User: A glutamate flanked by hydrophobic residues marks one strand of the target, the chemotaxis coupling protein CheW. The binder is a nanobody, and numbering runs sequentially along each chain.

Target: MPLDTATRTPQANTSLPPDAVEGDGGQVFVTLTLADQLCGIPVLGVRDVLAEQTITRIPLAPPEIAGSLNLRGRIVTAIDLRRRLRLPPAPAGARRMSVVAEQAGELYALLVDQVAEVMRLDPAQFERNPPTLASAWAEYSQGIYRLETRLLVVLDTARLLAIGAAA

Starting nanobody: EVQLVESGGGLVQPGGSLRLSCAASGSTFIVLFMAWYRQAPGKGRELVAGIFRSGATNYADSVKGRFTISRDNAKNTLYLQMNSLRPEDTAVYYCAFLARPLGEDRFYEYWGQGTLVTVSS

Predicted structure:
């Protein structure tokens, strides 16, 4: 590895070109946790990551709908991913974060336990769901990456957001 | 037009401290993720520490407890406080932002030019 390249922005395995091309050179994910499971959402669909927000309940909404929040003057529907995935409820008083995703021109806030980091992952290392993946996860998983110490589940955001969409 | 300007690198003795800064200039943008990476001689680049706009952080195991990443959201400025420095921390340190410029609908990666940190007796 040449040491004399310090004066230029080096090409790195985790970087995208400055003019960002959505492509096959690597996929970038926002990583998050849900009940201690590490998950990823492709960054292309992410519009924002929010700290804990005040959520206004929507009367009579399905349980997976936590309510709505105001994002810079836009009302955004908040989806409780623990409920969507049929996971145990978050501990009372737990502070949760949101990943704001766009689907079909609409914004949704996906409530998650924590957002961890941004990772670039090699599509050649992407695997189909293993047979041991629990059925609740398999329903909403596009597949997995095996990291050094953990499994990362790539979430199917379109499927997560399809609450009652078949009307 | 968006430029990341790093400062604070230099020569320091083992056990010493340095504070790195990285400021964005140019366009106004929403920063999703800011990070410090480093590249030591003969090694690949590695994440040192990262911070989301929310304040959530991640650190490499080799720096936990010694380094502290922080940001000033109003100024889009990233800091790395490096304490108890060791010779193995010698590297070129790069800042990187994953950010969406105002009026755009996608995030881009922006990189600084790097700043050398040398830890030597």
């Amino acid at each position: 590895m040449p040491l004399d390249t310090a004066t230029r922005t080096p090409q790195a395995n985790t970087s995208l070109p400055p003019d960002a091309v959505e492509g096959d050179g690597g996929q970038v994910f926002v990583t998050l946790t849900l009940a201690d499971q590490l998950c990823g959402i492709p960054v292309l669909g992410v519009r924002d990551v929010l700290a804990e927000q005040t959520i206004t309940r929507i009367p009579l909404a399905p349980p997976e709908i936590a309510g709505s929040l105001n994002l810079r003057g836009r009302i955004v529907t908040a989806i409780d991913l623990r409920r969507r995935l049929r996971l145990p409820p978050a501990p009372a008083g737990a502070r949760r974060m949101s990943v704001v995703a766009e689907q079909a021109g609409e914004l949704y806030a996906l409530l998650v336990d924590q957002v961890a980091e941004v990772m670039r992952l090699d599509p050649a290392q992407f695997e189909r769901n293993p047979p041991t993946l629990a059925s609740a996860w398999a329903e909403y998983s596009q597949g997995i990456y095996r990291l050094e110490t953990r499994l990362l589940v790539v979430l199917d955001t379109a499927r997560l957001l399809a609450i009652g969409a078949a009307a | 037009e968006v430029q990341l300007v790093e400062s604070g690198g230099g020569l320091v003795q083992p056990g010493g401290s340095l504070r790195l800064s990285c400021a964005a200039s140019g366009s106004t943008f929403i920063v999703l993720f800011m990070a410090w990476y480093r590249q030591a001689p003969g090694k690949g680049r590695e994440l040192v520490a990262g911070i989301f706009r929310s304040g959530a952080t991640n650190y490499a195991d080799s720096v936990k407890g010694r380094f502290t990443i922080s940001r000033d959201n109003a100024k889009n400025t990233l800091y790395l406080q490096m304490n108890s420095l060791r010779p193995e921390d010698t590297a070129v340190y790069y800042c990187a932002f994953l950010a969406r410029p105002l009026g755009e609908d996608r995030f881009y990666e922006y990189w600084g030019q790097g700043t050398l940190v040398t830890v030597s007796s």

Expert: All structures and binding effects here are computed, not measured.

User: Following F52K in CDR2, how does binding compare with the start?

Expert: It is predicted to be worse. Neither design has a reliable pose, so contacts cannot say why. The start remains the parent sequence, the best so far, on which each substitution is made.

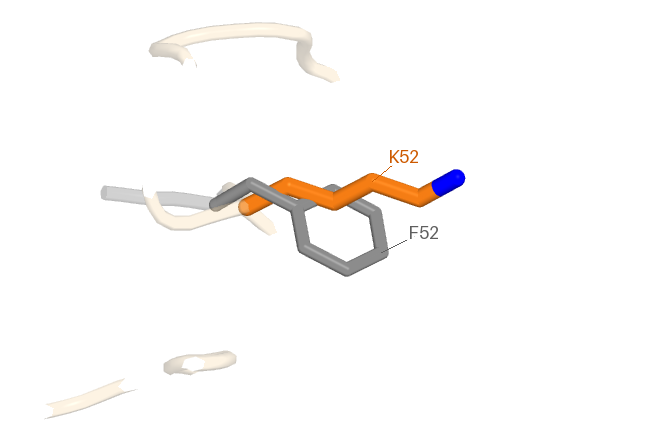
F52K, with the old side chain gray and the new orange; target residues, otherwise blue, are too distant to draw. Here and below, any dashes link polar atoms that lie close in one sampled model; the description keeps to bonds found in a majority of the models.

User: Any binding penalty from F33W in CDR1?

Expert: None; it's a large predicted bonus. The nanobody now takes a defined pose, with Trp33 against the target's strand residues Glu117 and Val118. The broader ring plausibly covers this surface better. This design becomes the parent sequence.

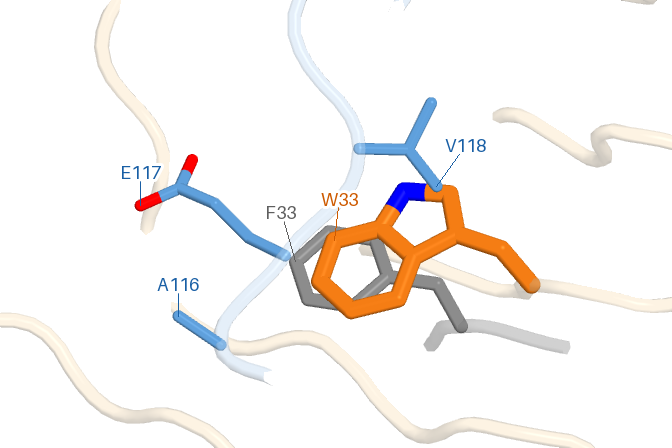
F33W beside target Ala116, Glu117 and Val118.

User: Would the R106P design, altered in CDR3, bind less well?

Expert: No, about as well in the model. Arg106 forms a salt bridge with target Glu22, whereas Pro106 only grazes target Val21 and Glu22 in a shifted pose. The bridge seems dispensable, but the parent sequence stands.

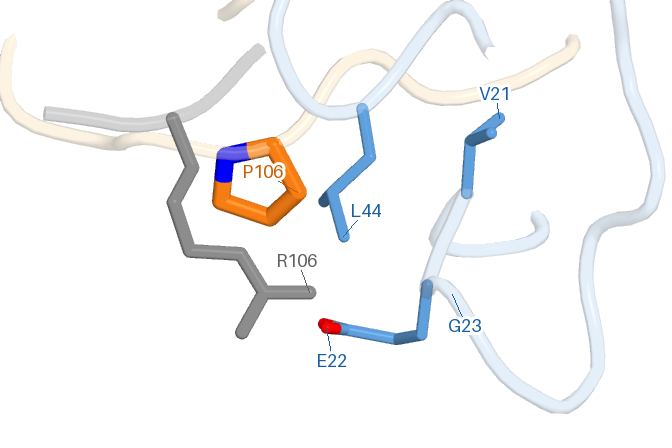
R106P near target Val21 and Glu22.

User: If F107W were made in CDR3, would the nanobody lose grip?

Expert: No, its predicted grip tightens. Phe107 only skims the target. In a new pose, Trp107 rests on target Val21 and helix residue Val43, pairs backbones with Val21, and hydrogen-bonds to the target backbone at Val43 and Val46. Indole's extra surface and NH donor may both help. F107W is kept.

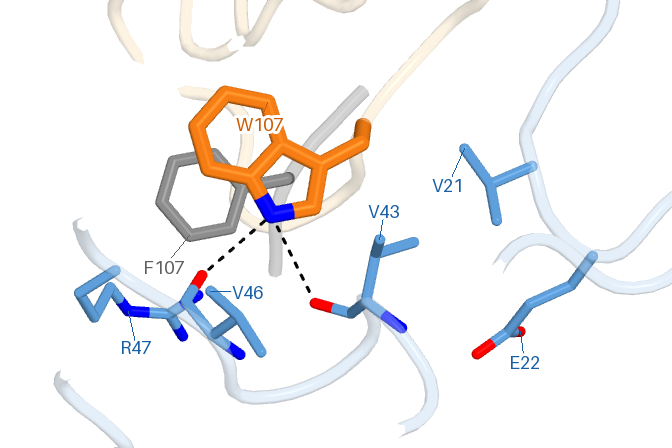
F107W with target Val21, Val43 and Val46.

User: How does W33V compare with the parent sequence?

Expert: Predicted binding is far worse. Val33 still meets target Val118 but loses Glu117, and binder Phe52 slips off Val118. New contacts with target Val46 and Asp48 apparently cannot compensate. Valine is probably too small, and Trp33 stays.

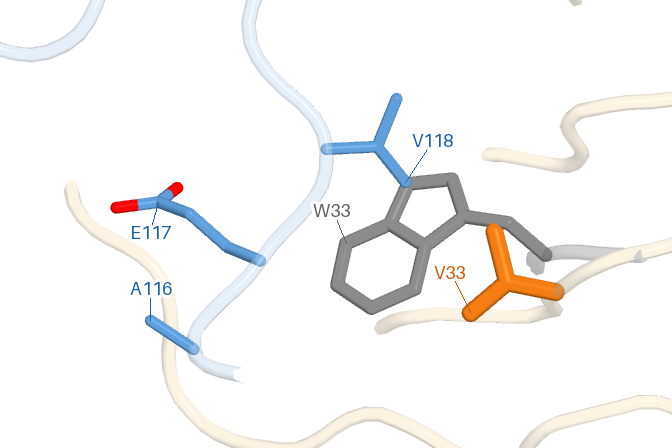
W33V facing target Glu117 and Val118.

User: Any penalty from F52W?

Expert: None; the model gives a bonus. Like Phe52, Trp52 lies against target Val30, Val49, Val115, Glu117 and Val118, and it may fill this largely hydrophobic patch more fully. As the pose adjusts, binder Arg53 also gains a hydrogen bond to the backbone of target Arg47 and contact with Asp48. F52W is kept.

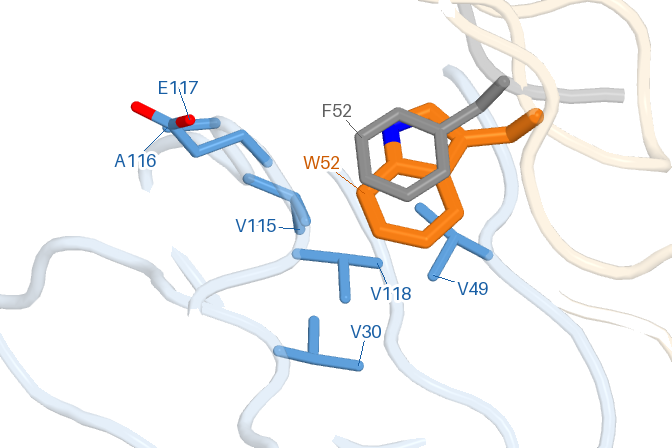
F52W among target Val30, Val49, Val115, Glu117 and Val118.

User: Would L98T in CDR3 bind less well?

Expert: No, it is expected to bind better. Leu98 presses on target Val118, while Thr98 hardly reaches it, and the binder's framework Tyr37 gains a hydrogen bond to target Glu117. The smaller side chain may let the nanobody settle against this strand. L98T is kept.

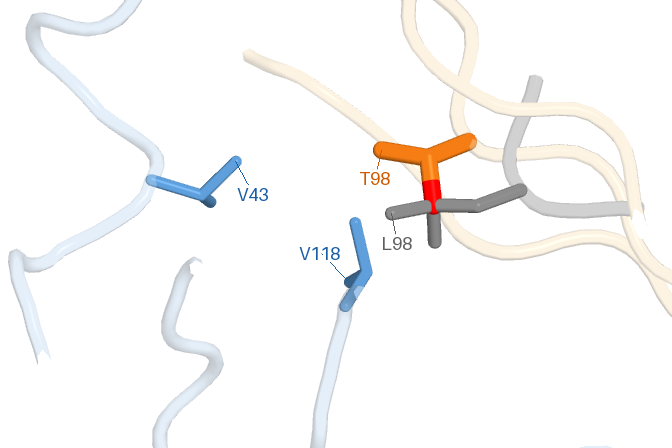
L98T near target Val43 and Val118.

User: Would N58K in CDR2 loosen the grip?

Expert: No, the computed grip stays about the same. Lys58 keeps contact with target Ala116 but lacks Asn58's hydrogen bond to its backbone, suggesting that bond adds little. The parent sequence is unchanged.

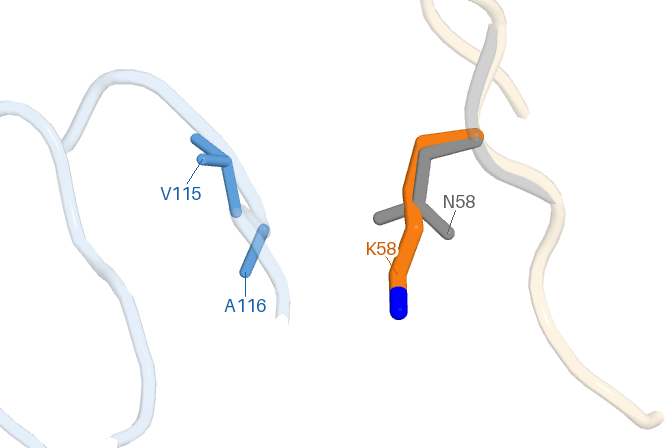
N58K beside target Val115 and Ala116.

User: Following W33Y, how does binding compare?

Expert: It is predicted to be worse. Tyr33 retains the contacts with target Glu117 and Val118 and even adds a hydrogen bond to the Ala116 backbone. Since phenylalanine and valine also trail tryptophan, ring area probably matters more than that bond. Trp33 stays.

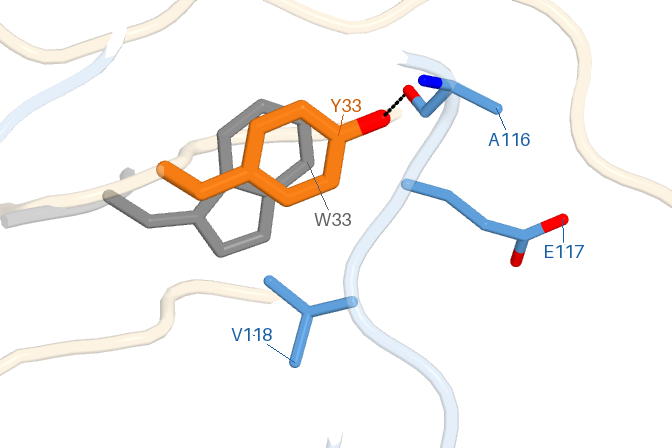
W33Y against target Ala116, Glu117 and Val118.

User: Does R106N carry a penalty?

Expert: None is predicted, and no bonus either. Arg106 by now only brushes Leu44 on the target's helix, and Asn106 does likewise. The substitution is not adopted.

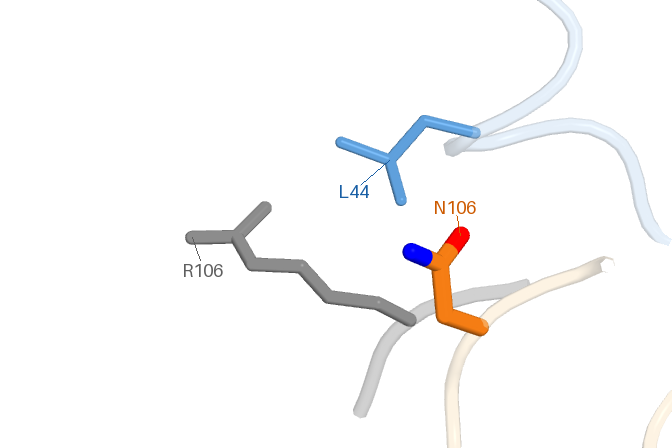
R106N near target Leu44.

User: Would R106Y bind less well?

Expert: No, about as well, by prediction. Tyr106 lies against target Pro18 and Leu44, more contact than arginine makes, yet without clear benefit. The position appears tolerant, and Arg106 stays.

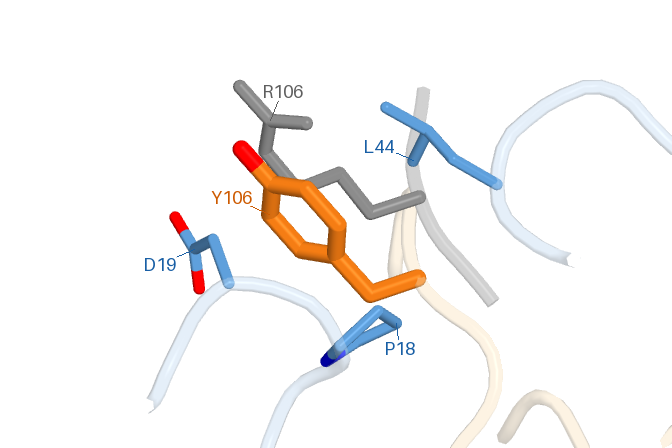
R106Y with target Pro18, Asp19 and Leu44.

User: Would a W107L design lose grip?

Expert: No, its modelled grip is similar. Leu107 loses the hydrogen bonds to the target backbone at Val43 and Val46, but still touches Val43 and adds packing and a backbone bond with Val21. Binder Tyr108, Glu109 and Tyr110 also engage target Ala20, Asp19 and Pro18, respectively, perhaps offsetting the loss. Trp107 stays.

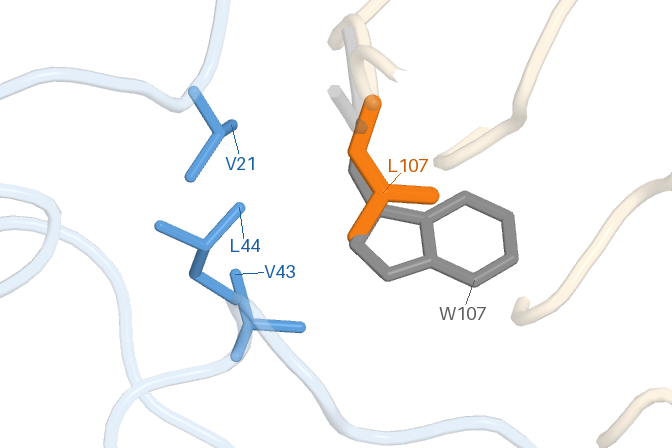
W107L near target Val21, Val43 and Leu44.

User: How does W52K compare with the parent sequence?

Expert: Predicted binding is far worse. Trp52 covers the target's valine cluster, whereas the Lys52 design cannot be placed reliably. Burying a charge there is probably costly, consistent with F52K. Trp52 stays.

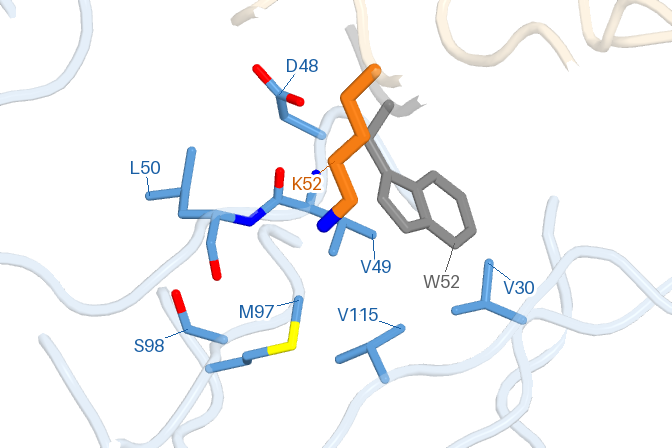
W52K overlaid on the earlier pose, with target Val30, Val49 and Val115.

User: Any penalty from R53D in CDR2?

Expert: Yes, a predicted penalty. Despite lying near the positive target Arg72, Arg53 bonds to the target's Arg47 backbone and leans on Asp48. Asp53 loses both contacts and likely repels Asp48, which also loses its hydrogen bond with the backbone of binder Ser54. Arg53 stays.

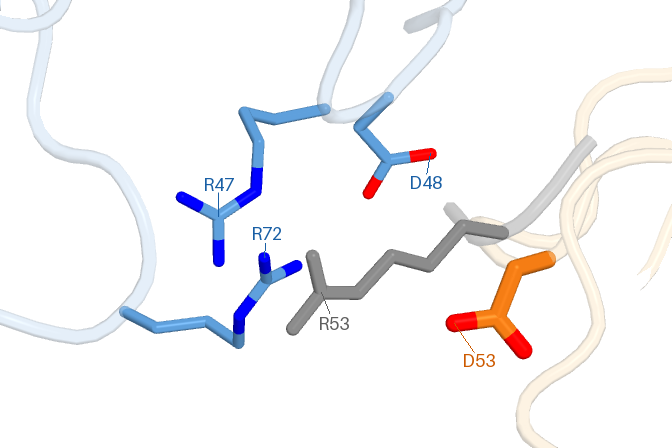
R53D among target Arg47, Asp48 and Arg72.

User: Would S54Y, next along CDR2, bind less well?

Expert: Yes, far less well in the model. Ser54 hydrogen-bonds through its backbone to target Asp48, bonds to the Val49 backbone and touches Leu50. Tyr54 instead lies against target Asp48, Leu50 and Arg72, bonding to the last. Binder Arg53 trades its Arg47 bond and Asp48 packing for a salt bridge with Asp48, and binder Leu32 leaves target Val46. The bulky ring probably disrupts the loop's close fit. Ser54 stays.

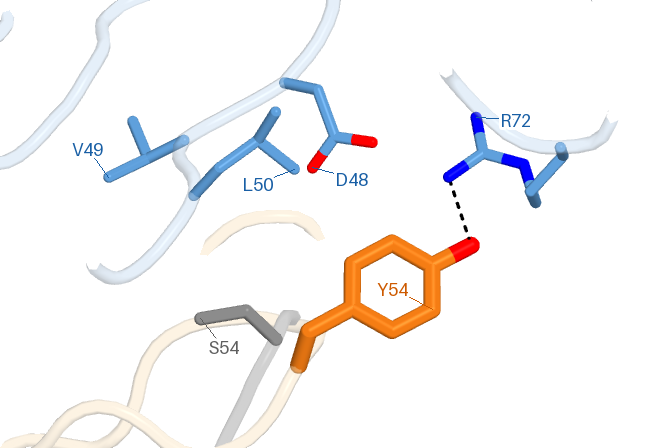
S54Y with target Asp48, Val49, Leu50 and Arg72.

User: Which design comes out best, and what does this target want?

Expert: The best combines F33W, F52W, L98T and F107W. It has a confidently modelled interface and is predicted to bind far better than the start.

Final nanobody: EVQLVESGGGLVQPGGSLRLSCAASGSTFIVLWMAWYRQAPGKGRELVAGIWRSGATNYADSVKGRFTISRDNAKNTLYLQMNSLRPEDTAVYYCAFTARPLGEDRWYEYWGQGTLVTVSS

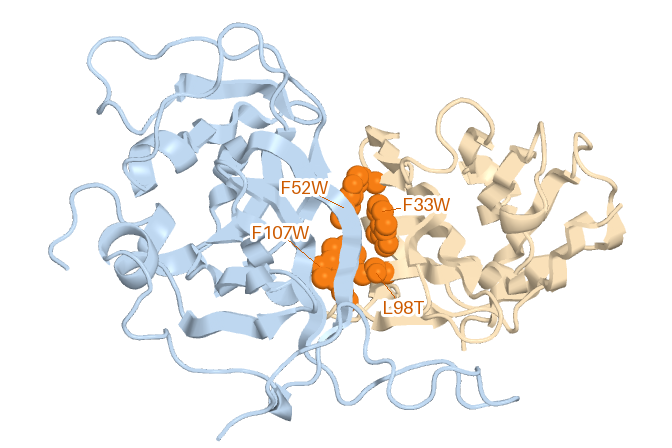
The final complex, with CheW pale blue, the nanobody pale orange and substituted side chains as orange spheres.

The predictions favor tryptophans at binder positions 33 and 52, covering target Glu117 and the neighboring valines. They prefer threonine to leucine at 98, where it accompanies a bond from binder Tyr37 to that glutamate. Along the target strand from Arg47 to Leu50, they favor arginine at binder position 53 and a small hydrogen-bonding serine at 54. At 107, tryptophan and leucine serve similarly against target Val43, while 58 and 106 tolerate the substitutions tried.

They argue against smaller side chains at binder position 33, lysine at 52, a negative charge at 53 beside target Asp48, and a bulky ring at 54.